# Mutating a minibinder against a C39 family peptidase

A tryptophan in a surface loop was the landmark of this site on a C39 family peptidase from Lactobacillales, offering a broad aromatic face to a 92-residue helical minibinder. Nothing was measured in a lab: all structures and effects were computed.

Target sequence: MQYIVNNQVISSGDNNSNTSVAKKPTYFSQLDSRWSWVGFRHTTIGSDSCVPTSLAMVLNGSYGLNVNPVSVAQKMAPMNSWYAGDSGTDLVKTAKAYGRSVEEISDKNRAIAVLKSGVPLFMYVNVGIGHAIAVTGYNNGQVNTYDPYNWKFYGSVSSFDAIWNNPSVDYNMDWDAGRPVFAIR

Starting binder: MEAKELVAKNYKKFMKYIDENPGEPIPPDLRAEFMKVLSVIKSSKIEVAKDPEKAKKINQKMADSDDPSEVQLEVLEEFAKKHPEKIKKIFE

Predicted complex (target, then binder):
């Protein structure tokens, strides 16, 4: 099921900061035929790359790095967590290996403040299993969501409360670096 | 063939291919075959996720392993023993 609330991009800052423009991710689908059948750890990018694909969206679009889902998946693959997916620790280590800083966020008001400042969030969510998305901007309770599984679970605009209240329940993987909400700078 | 052996054979073929061809898309003629392996992996992950203590032990074992694919094989073989008819249907 796809969550399509609004096809329009919500700008960050809602005029709270004259210099803050949402650092817009580049949309990559993990199902794109360019890479969906590339191997990744013990699966394929199409099957199991929501973490490196969502990170690639932020690194490429928000921060101008020359990466895509393949290159980020390859960087992440030798990190210290291998079980059945890509843990919070995998996300943090990989972002740092690309020169970014990472803030784990356990407080909702802090998350909203970060979004209003134009900084993207990487969030692990529950879609029956753990899933990962990029989130940017904040205006009147709505955010831009970038769902790497071809927009299946979240459309381009979503309720932030709905996302915040739906974290992944894969506590041993997605939560191993804290509540799985990460500001990437 | 027993469900455990079906899983092991097909998983090993899949892993051998992707280990030998890093960064290269699996060619179309292998995709239907390998989709069956991916289906077993997905079903196994969903089941393991429901048992947090087991998931933690598996993650630690993989993190400590020189060959995480062998740990994953053990997990899939256990899944196949619990769900033999599901495995047989997938590889039919």
């Amino acid at each position: 099921m796809q969550y399509i609330v609004n096809n329009q991009v919500i700008s960050s800052g809602d005029n709270n900061s004259n210099t803050s423009v949402a650092k817009k991710p580049t949309y990559f689908s993990q199902l794109d035929s360019r890479w969906s059948w590339v191997g990744f750890r013990h699966t394929t990018i199409g099957s199991d790359s929501c973490v490196p694909t969502s990170l690639a969206m932020v690194l490429n679009g928000s921060y101008g790095l020359n990466v895509n889902p393949v290159s980020v998946a390859q960087k992440m693959a030798p990190m210290n967590s291998w079980y059945a997916g890509d843990s919070g620790t995998d996300l943090v280590k990989t972002a740092k290996a690309y020169g970014r800083s990472v803030e784990e966020i356990s407080d909702k008001n802090r998350a909203i403040a970060v979004l209003k400042s134009g900084v993207p969030l990487f969030m692990y969510v529950n879609v029956g299993i753990g899933h990962a998305i990029a989130v940017t901007g904040y205006n009147n309770g709505q955010v831009n969501t970038y769902d790497p599984y071809n927009w299946k679970f979240y459309g381009s605009v979503s309720s932030f409360d709905a996302i915040w209240n739906n974290p992944s329940v894969d506590y041993n993987m997605d939560w191993d670096a804290g509540r799985p909400v990460f500001a990437i700078r | 063939m027993e469900a455990k052996e079906l899983v092991a054979k097909n998983y090993k073929k899949f892993m051998k291919y992707i280990d030998e061809n890093p960064g290269e898309p699996i060619p179309p003629d292998l995709r239907a075959e390998f989709m069956k392996v991916l289906s077993v992996i997905k079903s196994s992950k969903i089941e393991v996720a429901k048992d947090p203590e087991k998931a933690k032990k598996i993650n630690q074992k993989m993190a400590d392993s020189d060959d995480p694919s062998e740990v994953q094989l053990e997990v899939l073989e256990e899944f196949a023993k619990k769900h033999p008819e599901k495995i047989k249907k997938i590889f039919e």

In the starting model, target W37 met the binder's first loop and helix 2. Helix 1 lay against target G39 and H42 to T44, while helix 3 covered target W82 and Y83. Each round mutated the best binder so far, called the baseline.

## Round 1: P25D and P68T

P25D with P68T was strongly disfavored by the calculation. The binder's loop proline had rested on target W37 and V38, which aspartate only grazed. In helix 4, T68 traded packing on target W82 for a hydrogen bond to H42. Both mutations removed a rigid, nonpolar ring from beside a tryptophan, so either could have been costly.

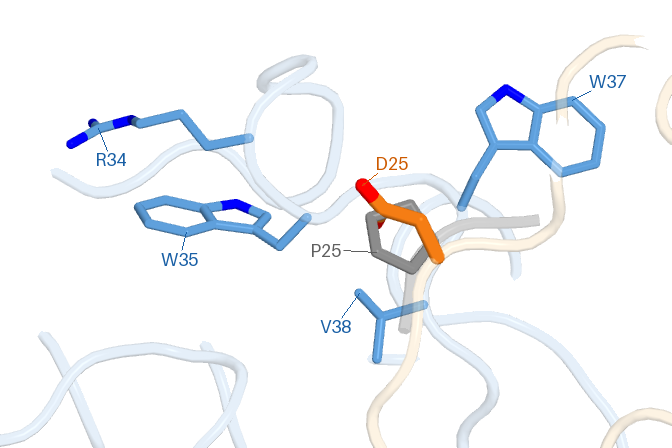
P25D, with the old side chain gray, the new one orange, and target R34, W35, W37 and V38 blue. Here and below, any dashes link polar atoms that lie close in one sampled model; the text counts only contacts that most of the models share.

## Round 2: I26M and K45R

With I26M and K45R, predicted affinity increased. Loop residue M26 kept the backbone hydrogen bond to target W37 and also reached T44. In helix 2, R45 preserved the salt bridge to target D48 while adding packing and hydrogen bonds with Y83, plausibly because arginine's flat, branched end can serve several partners. Neither mutation was tested alone, and both entered the baseline.

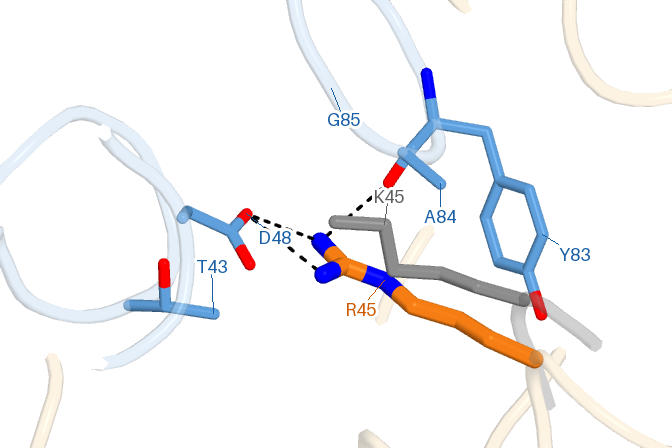
K45R among target T43, D48, Y83, A84 and G85.

## Round 3: F14T and V75Y

The predicted effect of F14T plus V75Y was strongly negative. F14 in helix 1 had covered target T43 and T44, whereas the smaller threonine made no lasting contact. In helix 4, tyrosine only brushed target Y83, where valine had packed, so extra size bought no better fit.

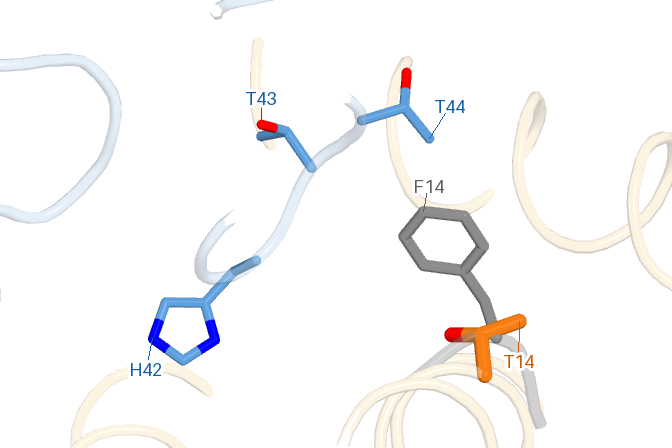
F14T beside target H42, T43 and T44.

## Round 4: I18K and I41M

I18K and I41M were predicted to be very harmful. I18 in helix 1 had contacted target G39, and I41 in helix 2 had contacted target T43. Longer, more flexible side chains may have fitted poorly, but the binder could not be placed reliably, leaving the cause open.

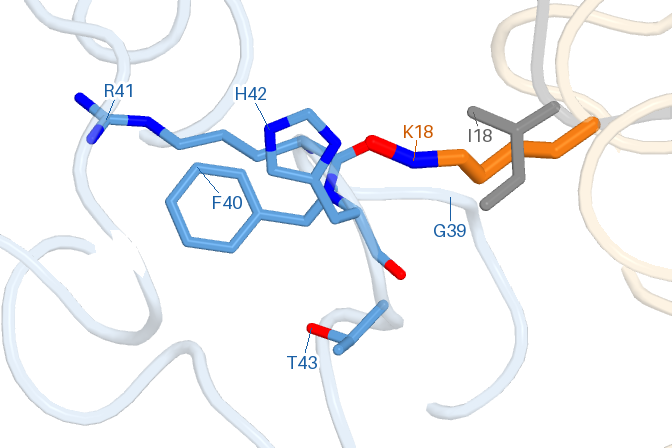
I18K near the target stretch from G39 to T43.

## Round 5: R31N and K56L

Predicted affinity decreased sharply with R31N and K56L. R31 in helix 2 had lain against target W37, and K56 in helix 3 against target N172. No dependable binding arrangement emerged. Asparagine was perhaps too short to cover the indole ring as arginine had.

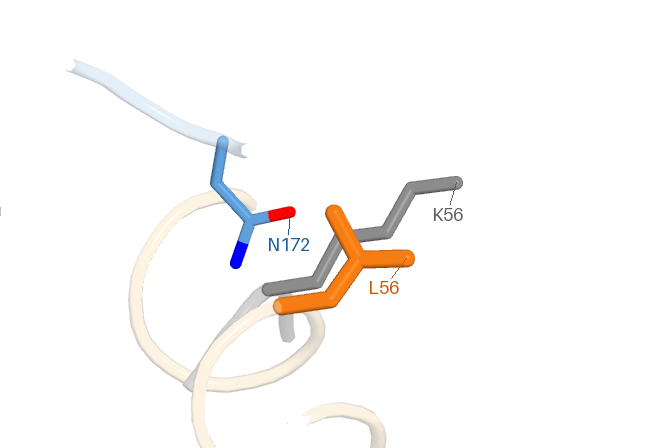
K56L next to target N172.

## Round 6: P22L and S44W

The calculation heavily disfavored P22L with S44W. Binder loop position 22 only skimmed target Q74 either way. In helix 2, W44 packed against target Y83 where S44 had hydrogen-bonded, and neighboring binder R45 lost its bond to that tyrosine's backbone. The bulky ring may have disturbed this polar network.

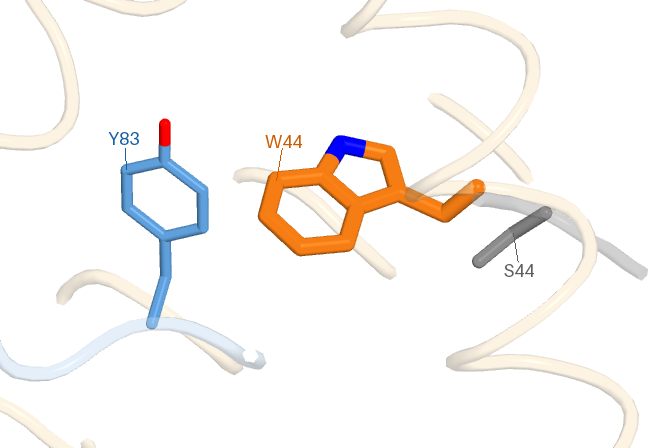
S44W beside target Y83.

## Round 7: Y11F and R31L

Y11F and R31L had a large negative predicted effect. Y11 in helix 1 had been in marginal contact with target H42, while R31 had leaned on target W37. The variant's placement was uncertain, but losing arginine's positive charge beside an aromatic ring was a plausible cost.

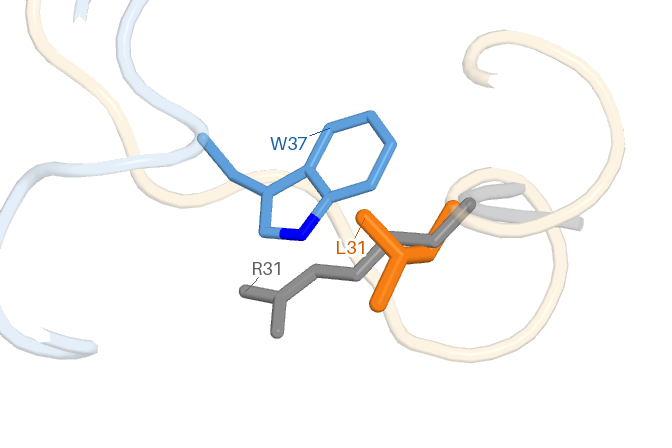
R31L beside target W37, with the variant overlaid on the earlier design's pose.

## Round 8: R31I and R45W

Combining R31I with R45W decreased predicted affinity greatly. There was no trustworthy complex to inspect. Chemically, however, tryptophan could not replace R45's salt bridge to target D48, and isoleucine lacked the reach and charge that R31 had offered target W37.

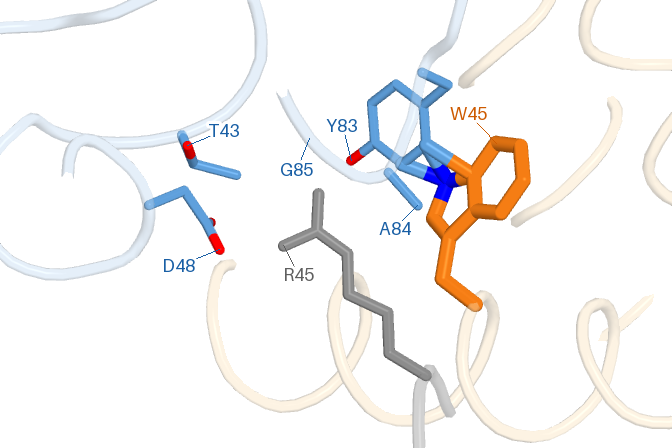
R45W with target T43, D48, Y83, A84 and G85.

## Round 9: Y11F and L38H

Y11F, now paired with L38H, was predicted to be very harmful. F11 packed against target H42. In helix 2, L38 had bridged target W37, T43 and T44, but histidine gave these up and hydrogen-bonded to target S47. That polar bond probably did not repay the lost hydrophobic packing, although Y11F may have contributed.

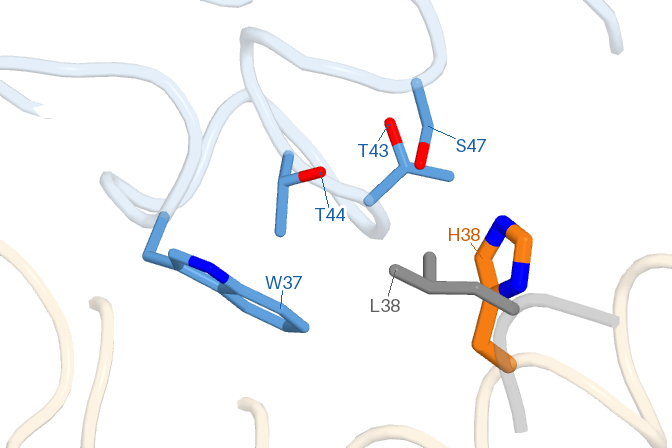
L38H among target W37, T43, T44 and S47.

## Round 10: F14Y and S44A

F14Y with S44A was strongly disfavored by the calculation. F14 had sat against target T43 and T44, and S44 had hydrogen-bonded with target Y83. Adding a hydroxyl at one position and removing one at the other looked conservative, yet left no reliable model from which to tell their effects apart.

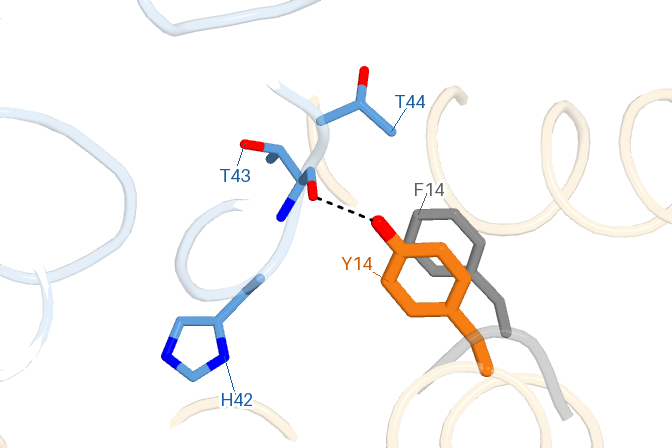
F14Y facing target H42, T43 and T44.

## Round 11: M26W and N59L

For M26W plus N59L, the predicted effect was severely negative. M26 had fitted against target W37 and T44, where tryptophan may have been too large. N59 in helix 3 had touched target W82 and M173 and hydrogen-bonded to the Y83 backbone, something a leucine side chain cannot do. The binder's position was too uncertain to check either idea.

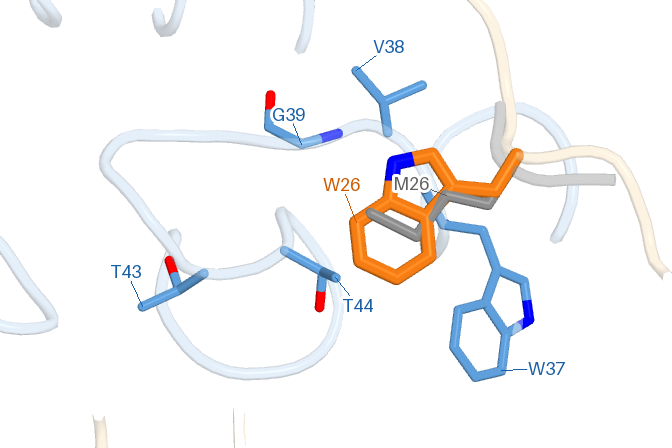
M26W near target W37, V38, G39, T43 and T44.

## Round 12: I18N and M35K

I18N with M35K was favored by the calculation. In helix 1, N18 largely withdrew from target G39, while in helix 2, K35 kept methionine's contact with target W37. Lysine may have suited the indole by offering both a hydrocarbon stem and a positive charge.

Nearby, binder Y11 gained a hydrogen bond to the backbone of target H42, binder F14 reached target G39, and binder P25 returned to target W37. Some packing on target H42 and T44 was lost. Credit could not be divided, and both mutations joined the baseline.

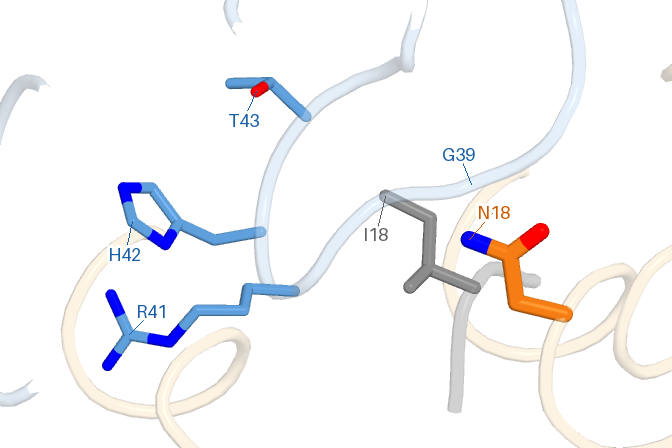
I18N beside target G39, R41, H42 and T43.

## Round 13: F14V and R31L

F14V and R31L brought a steep decrease in predicted affinity. They removed the ring lying across target G39, H42 and T43 and the arginine on target W37. As in every round that replaced R31, no convincing complex formed, though that change was never tested alone.

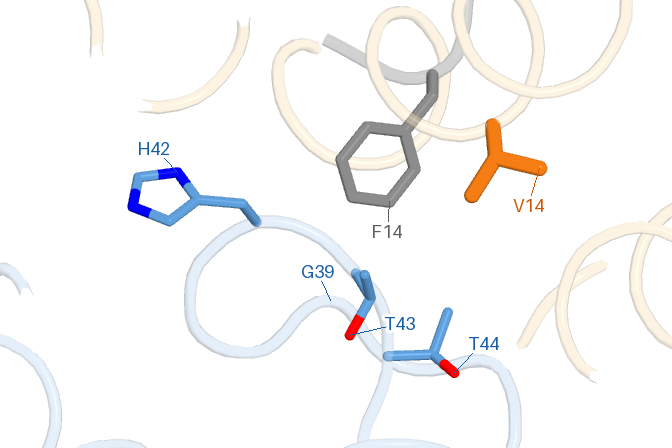
F14V with target G39, H42, T43 and T44.

## Round 14: G23L and I46V

G23L plus I46V was predicted to be harmful. Leucine in the binder's loop packed against target Q74, which glycine had scarcely reached, and position 46 in helix 2 had no stable contact before or after. Binder F14 lost target G39 and binder I41 lost target T43, perhaps because replacing glycine reshaped the loop.

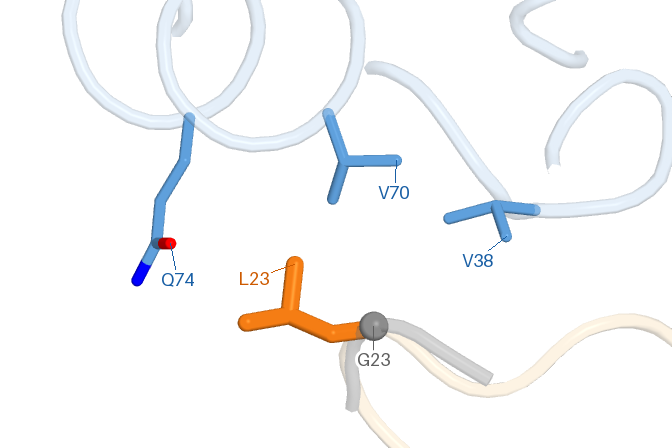
G23L near target V38, V70 and Q74.

## Round 15: G23L and K42H

Pairing G23L with K42H also had a negative predicted effect. H42 in the binder's helix 2 only grazed target S47 and D48. Again L23 reached target Q74 while binder F14 left target G39, which suggested, without proving, that the shared G23L was responsible.

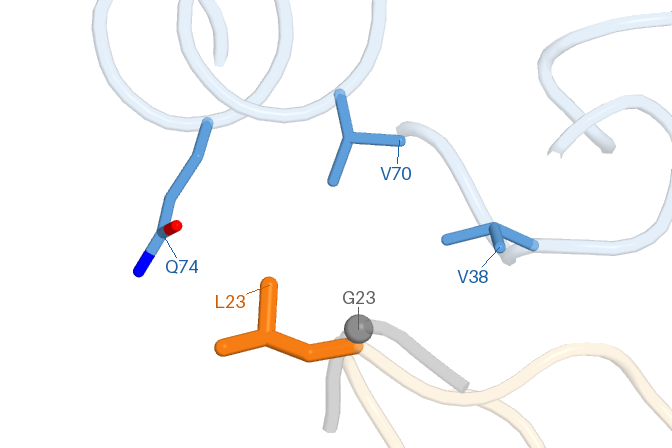
G23L in the K42H variant, with target V38, V70 and Q74.

## The resulting binder

The best design came from round 12 and carried I18N, I26M, M35K and K45R. The calculation strongly favored it over the start, and its interface was modelled with confidence.

Final binder: MEAKELVAKNYKKFMKYNDENPGEPMPPDLRAEFKKVLSVIKSSRIEVAKDPEKAKKINQKMADSDDPSEVQLEVLEEFAKKHPEKIKKIFE

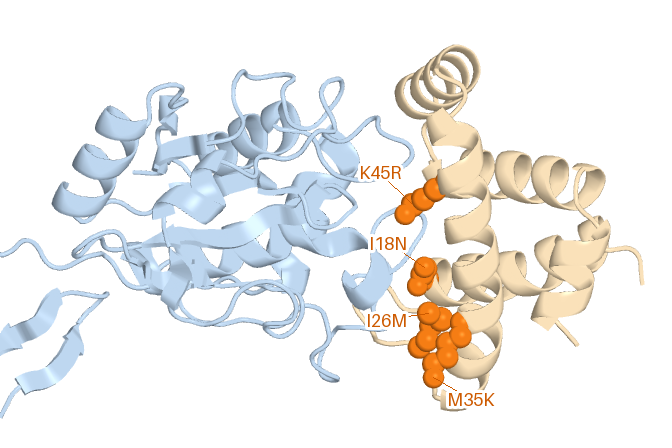
The final complex, with the target pale blue, the binder pale orange and the mutated side chains as orange spheres.

## What this target wanted

Around target W37, the predictions favored binder P25 and L38 for nonpolar packing, M26 with its backbone hydrogen bond, and long, positive side chains at 31 and 35. Along target G39 to T44, they favored phenylalanine at binder position 14, supported by Y11 and I41, while position 18 accepted asparagine. Around target D48 and Y83, they favored binder R45 for its salt bridge and hydrogen bonds, with small polar S44 and N59, and with V48, I58, M62 and V75 surrounding the tyrosine.

Because mutations came in pairs, the warnings about single positions were inferences. The predictions argued against replacing binder F14, R31 or the prolines at 25 and 68, making 38 polar, putting tryptophan at 26, 44 or 45, and exchanging G23 for leucine.